Nanobody mutations at a helical site on a UPF0302 protein

A glutamine on a target helix, flanked by aliphatic and charged side chains, marked the site where a nanobody was modelled against a UPF0302 domain-containing protein from Bacillota. All structures and binding outcomes described here were computed, not measured.

Target: MYTTEYVVRQFSKTPLKHRMSRYLLEKILKDEDLLQRIEFVAARDHLPNTMLVAQTGYEGPGFELELGAVETEHITIVNDRLVKEKRKNCKMWIRDPVEAAEVLANFKGKLHVQFAFTGPIPHWYQEKVVTPKPESDSDLVPGFAAFIRDQIGLALLGITLKHEIDEALRTRNEELFREKAALYKQVCRSCFWQLS

Starting nanobody: EVQLVESGGGVVQPGGSLRLSCVASRITRNFLAMAWYRQTPGNQRDWLATILTIGNADYADSVKGRFTVSRDNAKNTVYLQMNSLRPEDTALYYCRDLVSNYWGQGTLVTVSS

Structure prediction before any mutation:
Amino acid sequence: MYTTEYVVRQFSKTPLKHRMSRYLLEKILKDEDLLQRIEFVAARDHLPNTMLVAQTGYEGPGFELELGAVETEHITIVNDRLVKEKRKNCKMWIRDPVEAAEVLANFKGKLHVQFAFTGPIPHWYQEKVVTPKPESDSDLVPGFAAFIRDQIGLALLGITLKHEIDEALRTRNEELFREKAALYKQVCRSCFWQLS
Amino acid sequence: EVQLVESGGGVVQPGGSLRLSCVASRITRNFLAMAWYRQTPGNQRDWLATILTIGNADYADSVKGRFTVSRDNAKNTVYLQMNSLRPEDTALYYCRDLVSNYWGQGTLVTVSS
Repeated sequence: MYTTEYVVRQFSKTPLKHRMSRYLLEKILKDEDLLQRIEFVAARDHLPNTMLVAQTGYEGPGFELELGAVETEHITIVNDRLVKEKRKNCKMWIRDPVEAAEVLANFKGKLHVQFAFTGPIPHWYQEKVVTPKPESDSDLVPGFAAFIRDQIGLALLGITLKHEIDEALRTRNEELFREKAALYKQVCRSCFWQLS
Repeated sequence: EVQLVESGGGVVQPGGSLRLSCVASRITRNFLAMAWYRQTPGNQRDWLATILTIGNADYADSVKGRFTVSRDNAKNTVYLQMNSLRPEDTALYYCRDLVSNYWGQGTLVTVSS
């Protein structure tokens, strides 16, 4: 079983697309607390806190750190009492590894890291890649439930658009009619339920 | 009271690429249909692409094959990947929520030799 430290160390030895990415990885290697909160992922989609580090030749950005807006609960001491408070983190999008190193020094959440390889993916990385899950077990949203919610939303949007198209025709608003009709057609193609 | 903020604009040479982002805040509901537009001085805003919450996208003929719209629903973010940029792509680029009709402030893209 390879450790997170081993994976980061091995990747840092490869040719990296961004000239300062190695500096960041070396800083991460010295931060044992952060290493324990890193989880390697195959894709960054739908995750609140993600980092991409790419090898030379990758067909995308060489480095990217995205920290989403997350409402978190913190316990603090006020007047010798424990007080539970909610804090809202600002959404941050950082493309400079030097700036990212400063931000990550104070970051306390789980970080999902994607290493982008330009050749075959090494065994020591494949073993560490996991399927990401939401941060809270109580907030698990199954893919099917999300799909159904989106389909209902699209069906309701389609009904609204049909009304707006009728109004655009009644008021002879040609531009609005074309705009709403085009969107309506797109919604109808995408809706699992029959609308037309 | 949806708030949309575009970013990623800048200066690029012809043939280059840029990726624009549109971050939505005050997320009281899903963003079912999001669109990208652009505007040059003295002209109306031109529609470029529309993406639905499930990822299906339509494109204007002028950008089809060169521009790709995508979204990350967990981050409430819509992206516009612009490839093979031309000087005529120079414009202020806006995102728009087609349900609420809110517009972003725009991000400037300049394509010059």

Numbering is sequential along each chain rather than by an antibody scheme, and residues numbered above 113 belong to the target. The binder's CDR2 lay against that glutamine, Q186, and reached D150, L154, V187, R189 and S190. CDR1 met D150, G153 and L157, while CDR3 met L157, E179 and L183. Each design was compared with the parent sequence, meaning the best one up to that point.

1. T53->M/I54->L/D58->T altered CDR2, where T53 and I54 lay against target D150 and L154, I54 also met S190, and D58 touched Q186 and formed a salt bridge with R189. Predicted binding was greatly reduced. No reliable pose emerged, and the loss of the salt bridge could not be separated from the changes in shape.

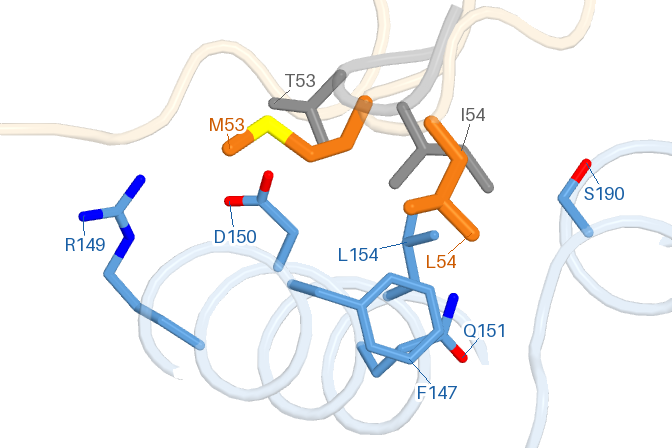
I54->L and T53->M on the parent pose near target D150, L154 and S190, with old side chains gray, new ones orange and target residues blue. These views use one predicted model apiece and draw its polar contacts as dashes; the text follows the consensus of the predictions, so the two can differ.

2. F31->P/I54->T replaced a CDR1 residue without lasting target contact and the isoleucine resting on D150, L154 and S190. The pair was predicted to be helpful, and this design became the parent sequence. In a different pose, T54 hydrogen-bonded to target S190, while P31 made no steady contact. A hydroxyl may have suited the serine, although proline could also have contributed by stiffening CDR1.

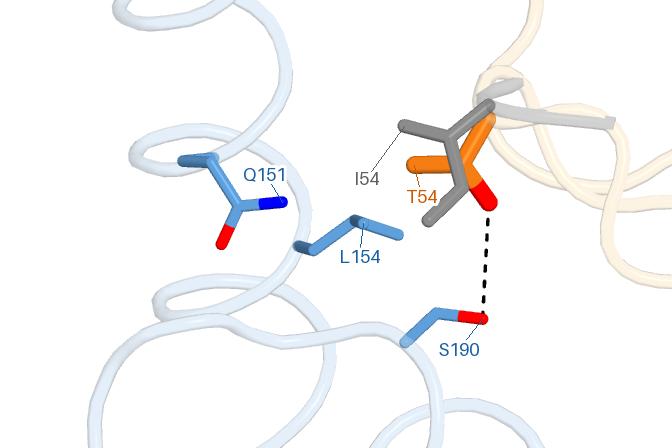
I54->T in the new pose, beside target Q151, L154 and S190.

3. L52->K/T54->F exchanged the leucine touching target Q186 and V187 and the threonine bonded to S190. Affinity was expected to fall sharply. The binder could not be placed with confidence, perhaps because lysine brought charge to a nonpolar contact or because phenylalanine replaced a hydrogen bond with bulk.

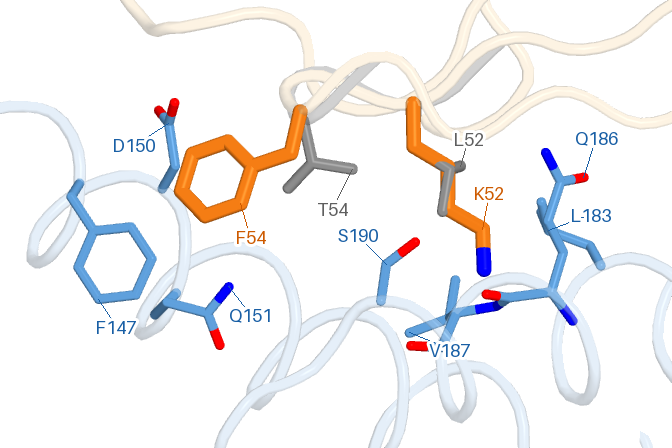
L52->K and T54->F on the parent pose, near target Q186, V187 and S190.

4. L52->F changed only the leucine against target Q186 and V187. This mutation was predicted to be very harmful and gave no dependable pose. Since phenylalanine is also hydrophobic, size or shape probably mattered here.

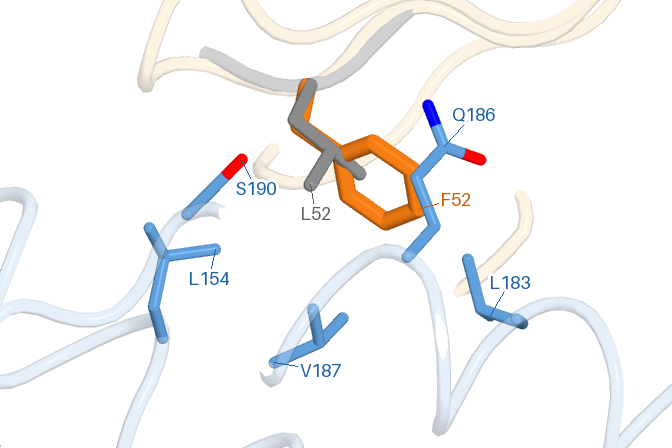
L52->F on the parent pose, among target L183, Q186 and V187.

5. In T53->P/L98->M, the threonine had hydrogen-bonded to target D150 and touched L154, and the leucine had rested on L183. Predicted binding was reduced. The pose changed: M98 kept L183 and gained a backbone hydrogen bond with K180, but P53 lost D150 and only grazed L154. The poorer packing at position 53 was a plausible cause, though it was not isolated.

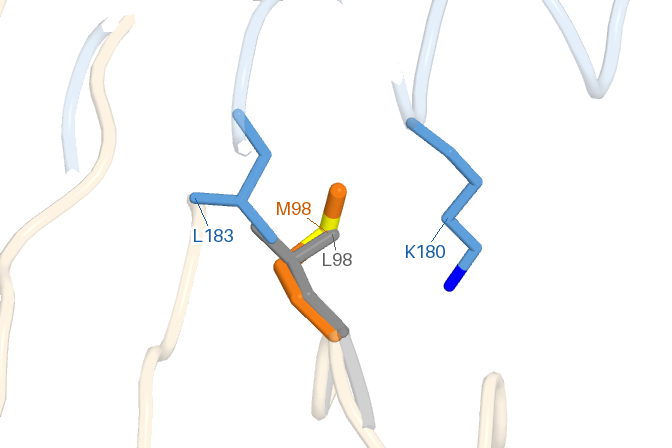
L98->M in the new pose, beside target K180 and L183.

6. T50->Q/T54->S replaced two threonines, the first lying against target Q186 with a backbone hydrogen bond and the second bonded to S190. The combination was expected to reduce affinity greatly, and no convincing complex was obtained. Serine retained a hydroxyl, so crowding by the longer glutamine was one possibility, and loss of the T54 methyl group was another.

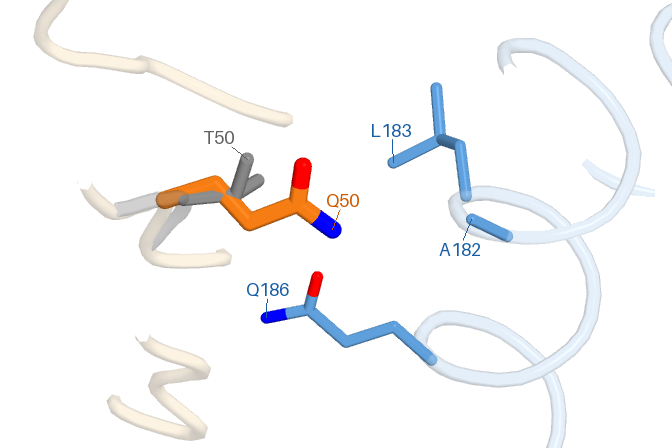
T50->Q on the parent pose, near target A182, L183 and Q186.

7. R26->Y/I51->L involved an arginine with no persistent target contact and an isoleucine that only brushed Q186. Predicted binding fell steeply, leaving the pose uncertain. Direct contacts did not explain this result, which may have reflected altered loop conformations.

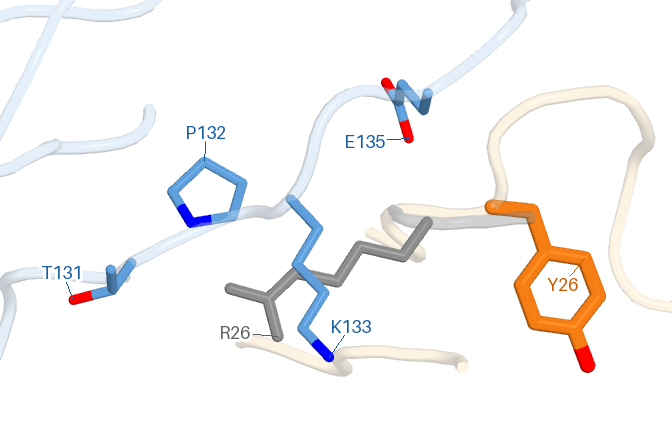
R26->Y on the parent pose, near target T131, P132, K133 and E135.

8. I27->A/T50->N/I51->L changed a CDR1 residue lacking steady contact, the threonine bonded to target Q186, and its neighbour that grazed Q186. The design was predicted to be very harmful to binding and had no reliable pose. It shared a mutated position 50 with design 6 and I51->L with design 7, casting suspicion on both without isolating either.

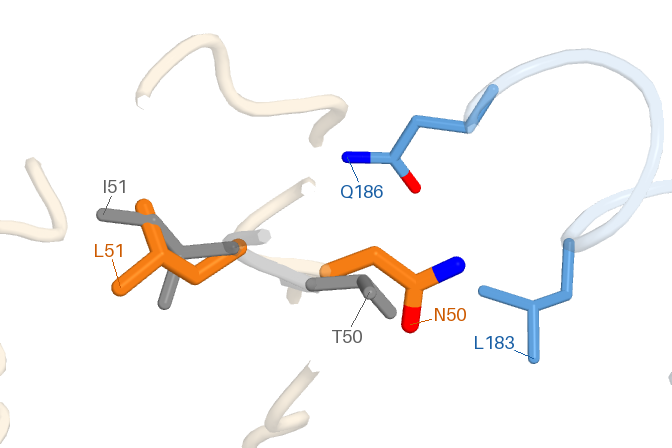
T50->N and I51->L on the parent pose, beside target L183 and Q186.

9. T53->I replaced the threonine that hydrogen-bonded to target D150 and lay against D150 and L154. It was expected to enhance affinity and was carried forward. With a shift in pose, I53 kept both packing contacts without the hydrogen bond. Isoleucine preserves threonine's β-branching and adds nonpolar surface, which probably suited L154.

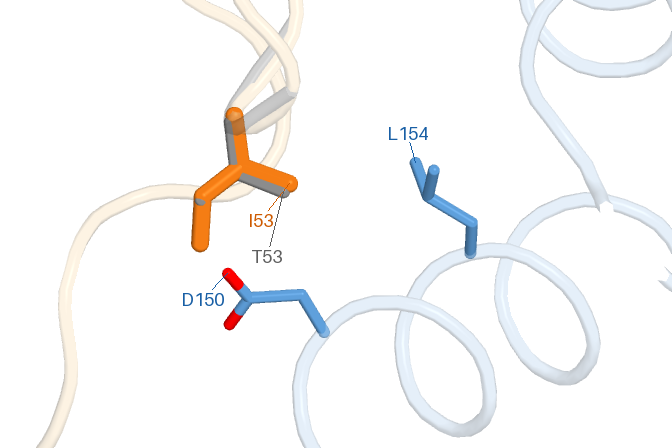
T53->I beside target D150 and L154.

10. L32->A/I51->S/L52->V shortened three side chains: L32 had covered target G153 and L157, I51 had brushed Q186, and L52 had met Q186 and V187. A large reduction in binding was predicted, with no trustworthy placement. Lost hydrophobic packing was a likely reason, including over G153, where the lack of a side chain leaves room for a leucine.

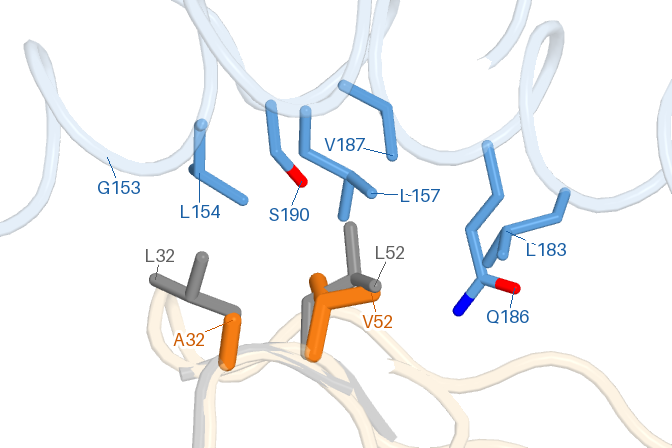
L32->A and L52->V on the parent pose, near target G153, L157, Q186 and V187.

11. L52->R put arginine in place of the leucine on target Q186 and V187. Predicted binding was greatly reduced, and the pose was unresolved. Together with design 4, this suggested a snug aliphatic contact that accepted neither an aromatic ring nor a long charged chain.

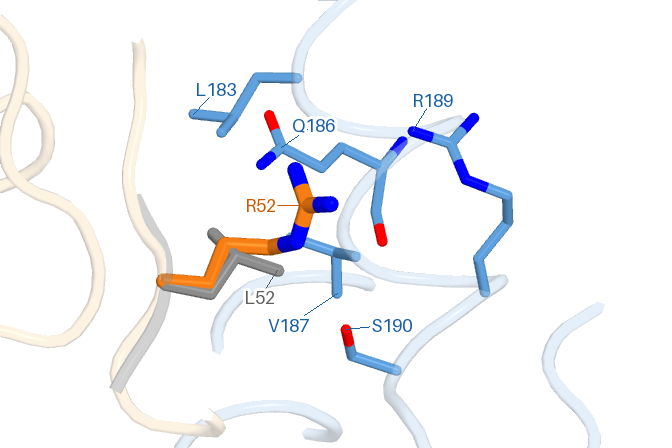
L52->R on the parent pose, near target Q186, V187 and R189.

12. L32->Q/L52->F/D58->G altered the leucine on target G153 and L157, the leucine on Q186 and V187, and the aspartate paired with R189. The set was expected to reduce affinity severely and yielded no credible complex. L52->F had done so alone, so the costs of the other mutations remained unknown.

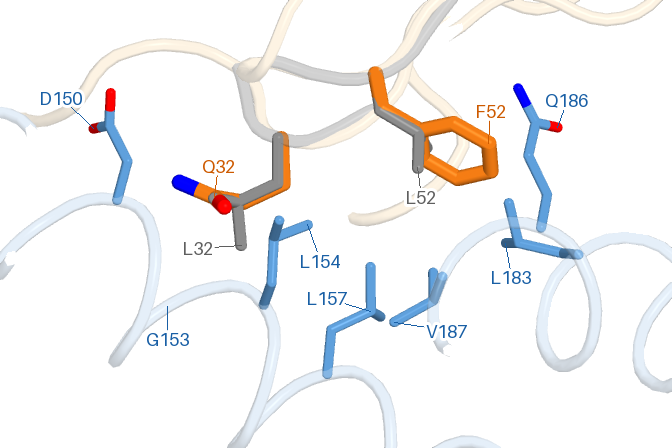
L32->Q and L52->F on the parent pose, among target G153, L157, Q186 and V187.

13. In N56->D/L98->Q/S100->N, N56 had hydrogen-bonded to target Q186 and touched S190, L98 had rested on L183, and S100 had no steady contact. Predicted binding was improved, making this the parent sequence. In the shifted pose, D56 kept the asparagine's contacts and took over the R189 salt bridge from D58, while A57 gained a backbone hydrogen bond with R189. Q98 still touched L183, and N100 found no lasting partner. The new charge pairing was the likeliest explanation, although it was not tested alone.

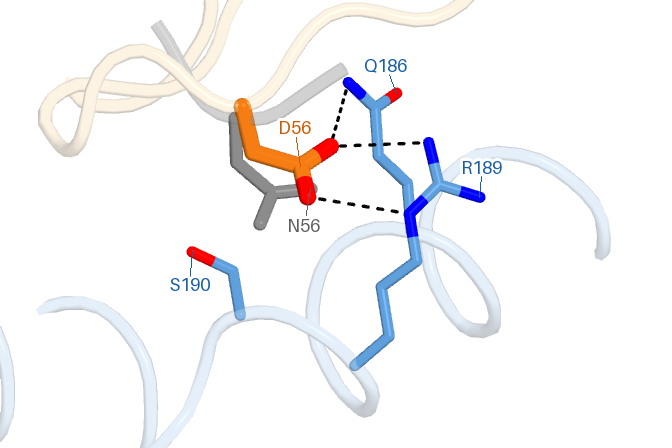
N56->D beside target Q186, R189 and S190.

14. T54->D/A57->L/R96->N changed residues that provided, respectively, a hydrogen bond to target S190, a backbone hydrogen bond to R189 and a salt bridge to E179. These mutations were predicted to be very harmful, and no pose was well supported. Losing the salt bridge, adding negative charge or crowding CDR2 could each have contributed.

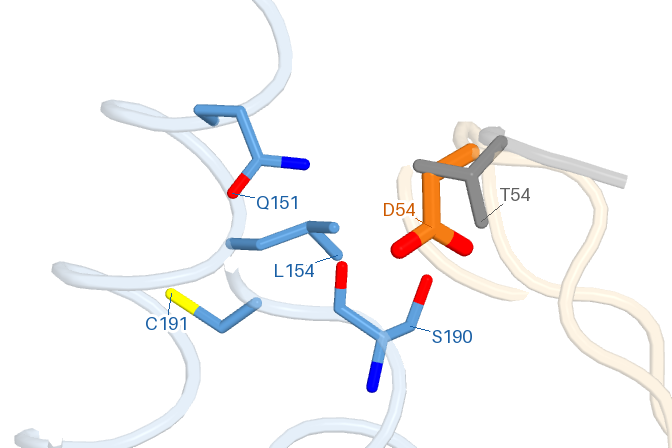
T54->D on the parent pose, near target Q151, L154 and S190.

15. T28->H replaced a CDR1 threonine that had no sustained contact with the target. It was predicted to be harmless, with binding essentially unchanged, and was not kept. The pose shifted, but H28 also lacked a steady partner, consistent with a position outside the interface.

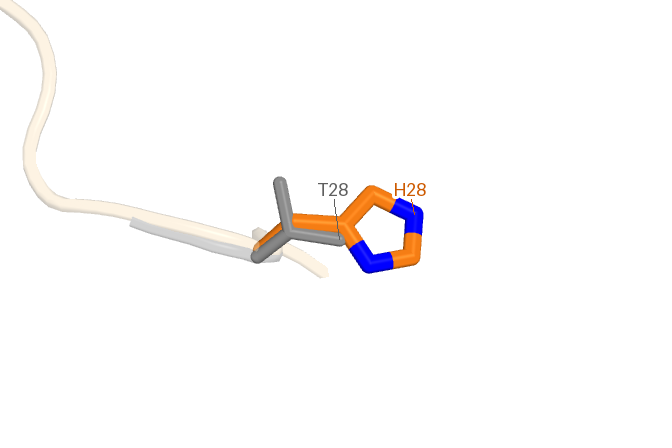
T28->H in the new pose, with no target residue close enough to be drawn.

16. I53->L swapped the isoleucine against target D150 and L154 for its isomer. The swap was expected to reduce affinity. In a shifted pose, L53 retained D150 but lost L154, suggesting that the position of the branch mattered for reaching that leucine.

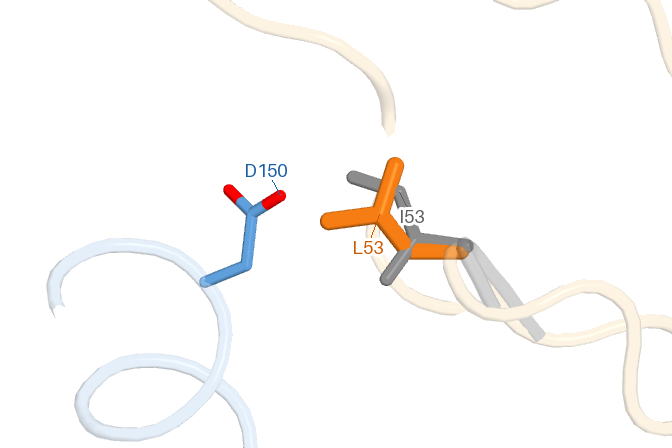
I53->L in the new pose, beside target D150.

Design 13 was the best overall, with predicted binding greatly improved over the start and a confidently modelled interface. It carried F31->P/T53->I/I54->T/N56->D/L98->Q/S100->N.

Final nanobody: EVQLVESGGGVVQPGGSLRLSCVASRITRNPLAMAWYRQTPGNQRDWLATILITGDADYADSVKGRFTVSRDNAKNTVYLQMNSLRPEDTALYYCRDQVNNYWGQGTLVTVSS

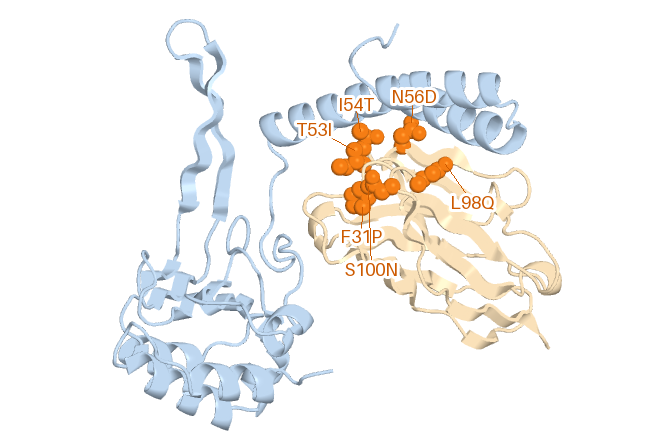
The final complex, with the target pale blue, the binder pale orange and side chains differing from the start shown as orange spheres.

The predictions favored a binder whose CDR2 carried most of the interface with closely fitted aliphatic side chains. Single mutations supported leucine at 52, against target Q186 and V187, and isoleucine at 53, against D150 and L154. Binder L32 and V99 extended this packing over L157, and Q98 covered L183. The favored polar contacts, supported only by combined mutations, were T50 with target Q186, T54 with S190, D56 with Q186 and R189, and R96 with E179. The predictions argued against aromatic or positively charged residues at 52 and against leucine, and probably proline, at 53. More tentatively, they disfavored shortening L32, altering T50 or I51, and removing the charges that faced E179 and R189.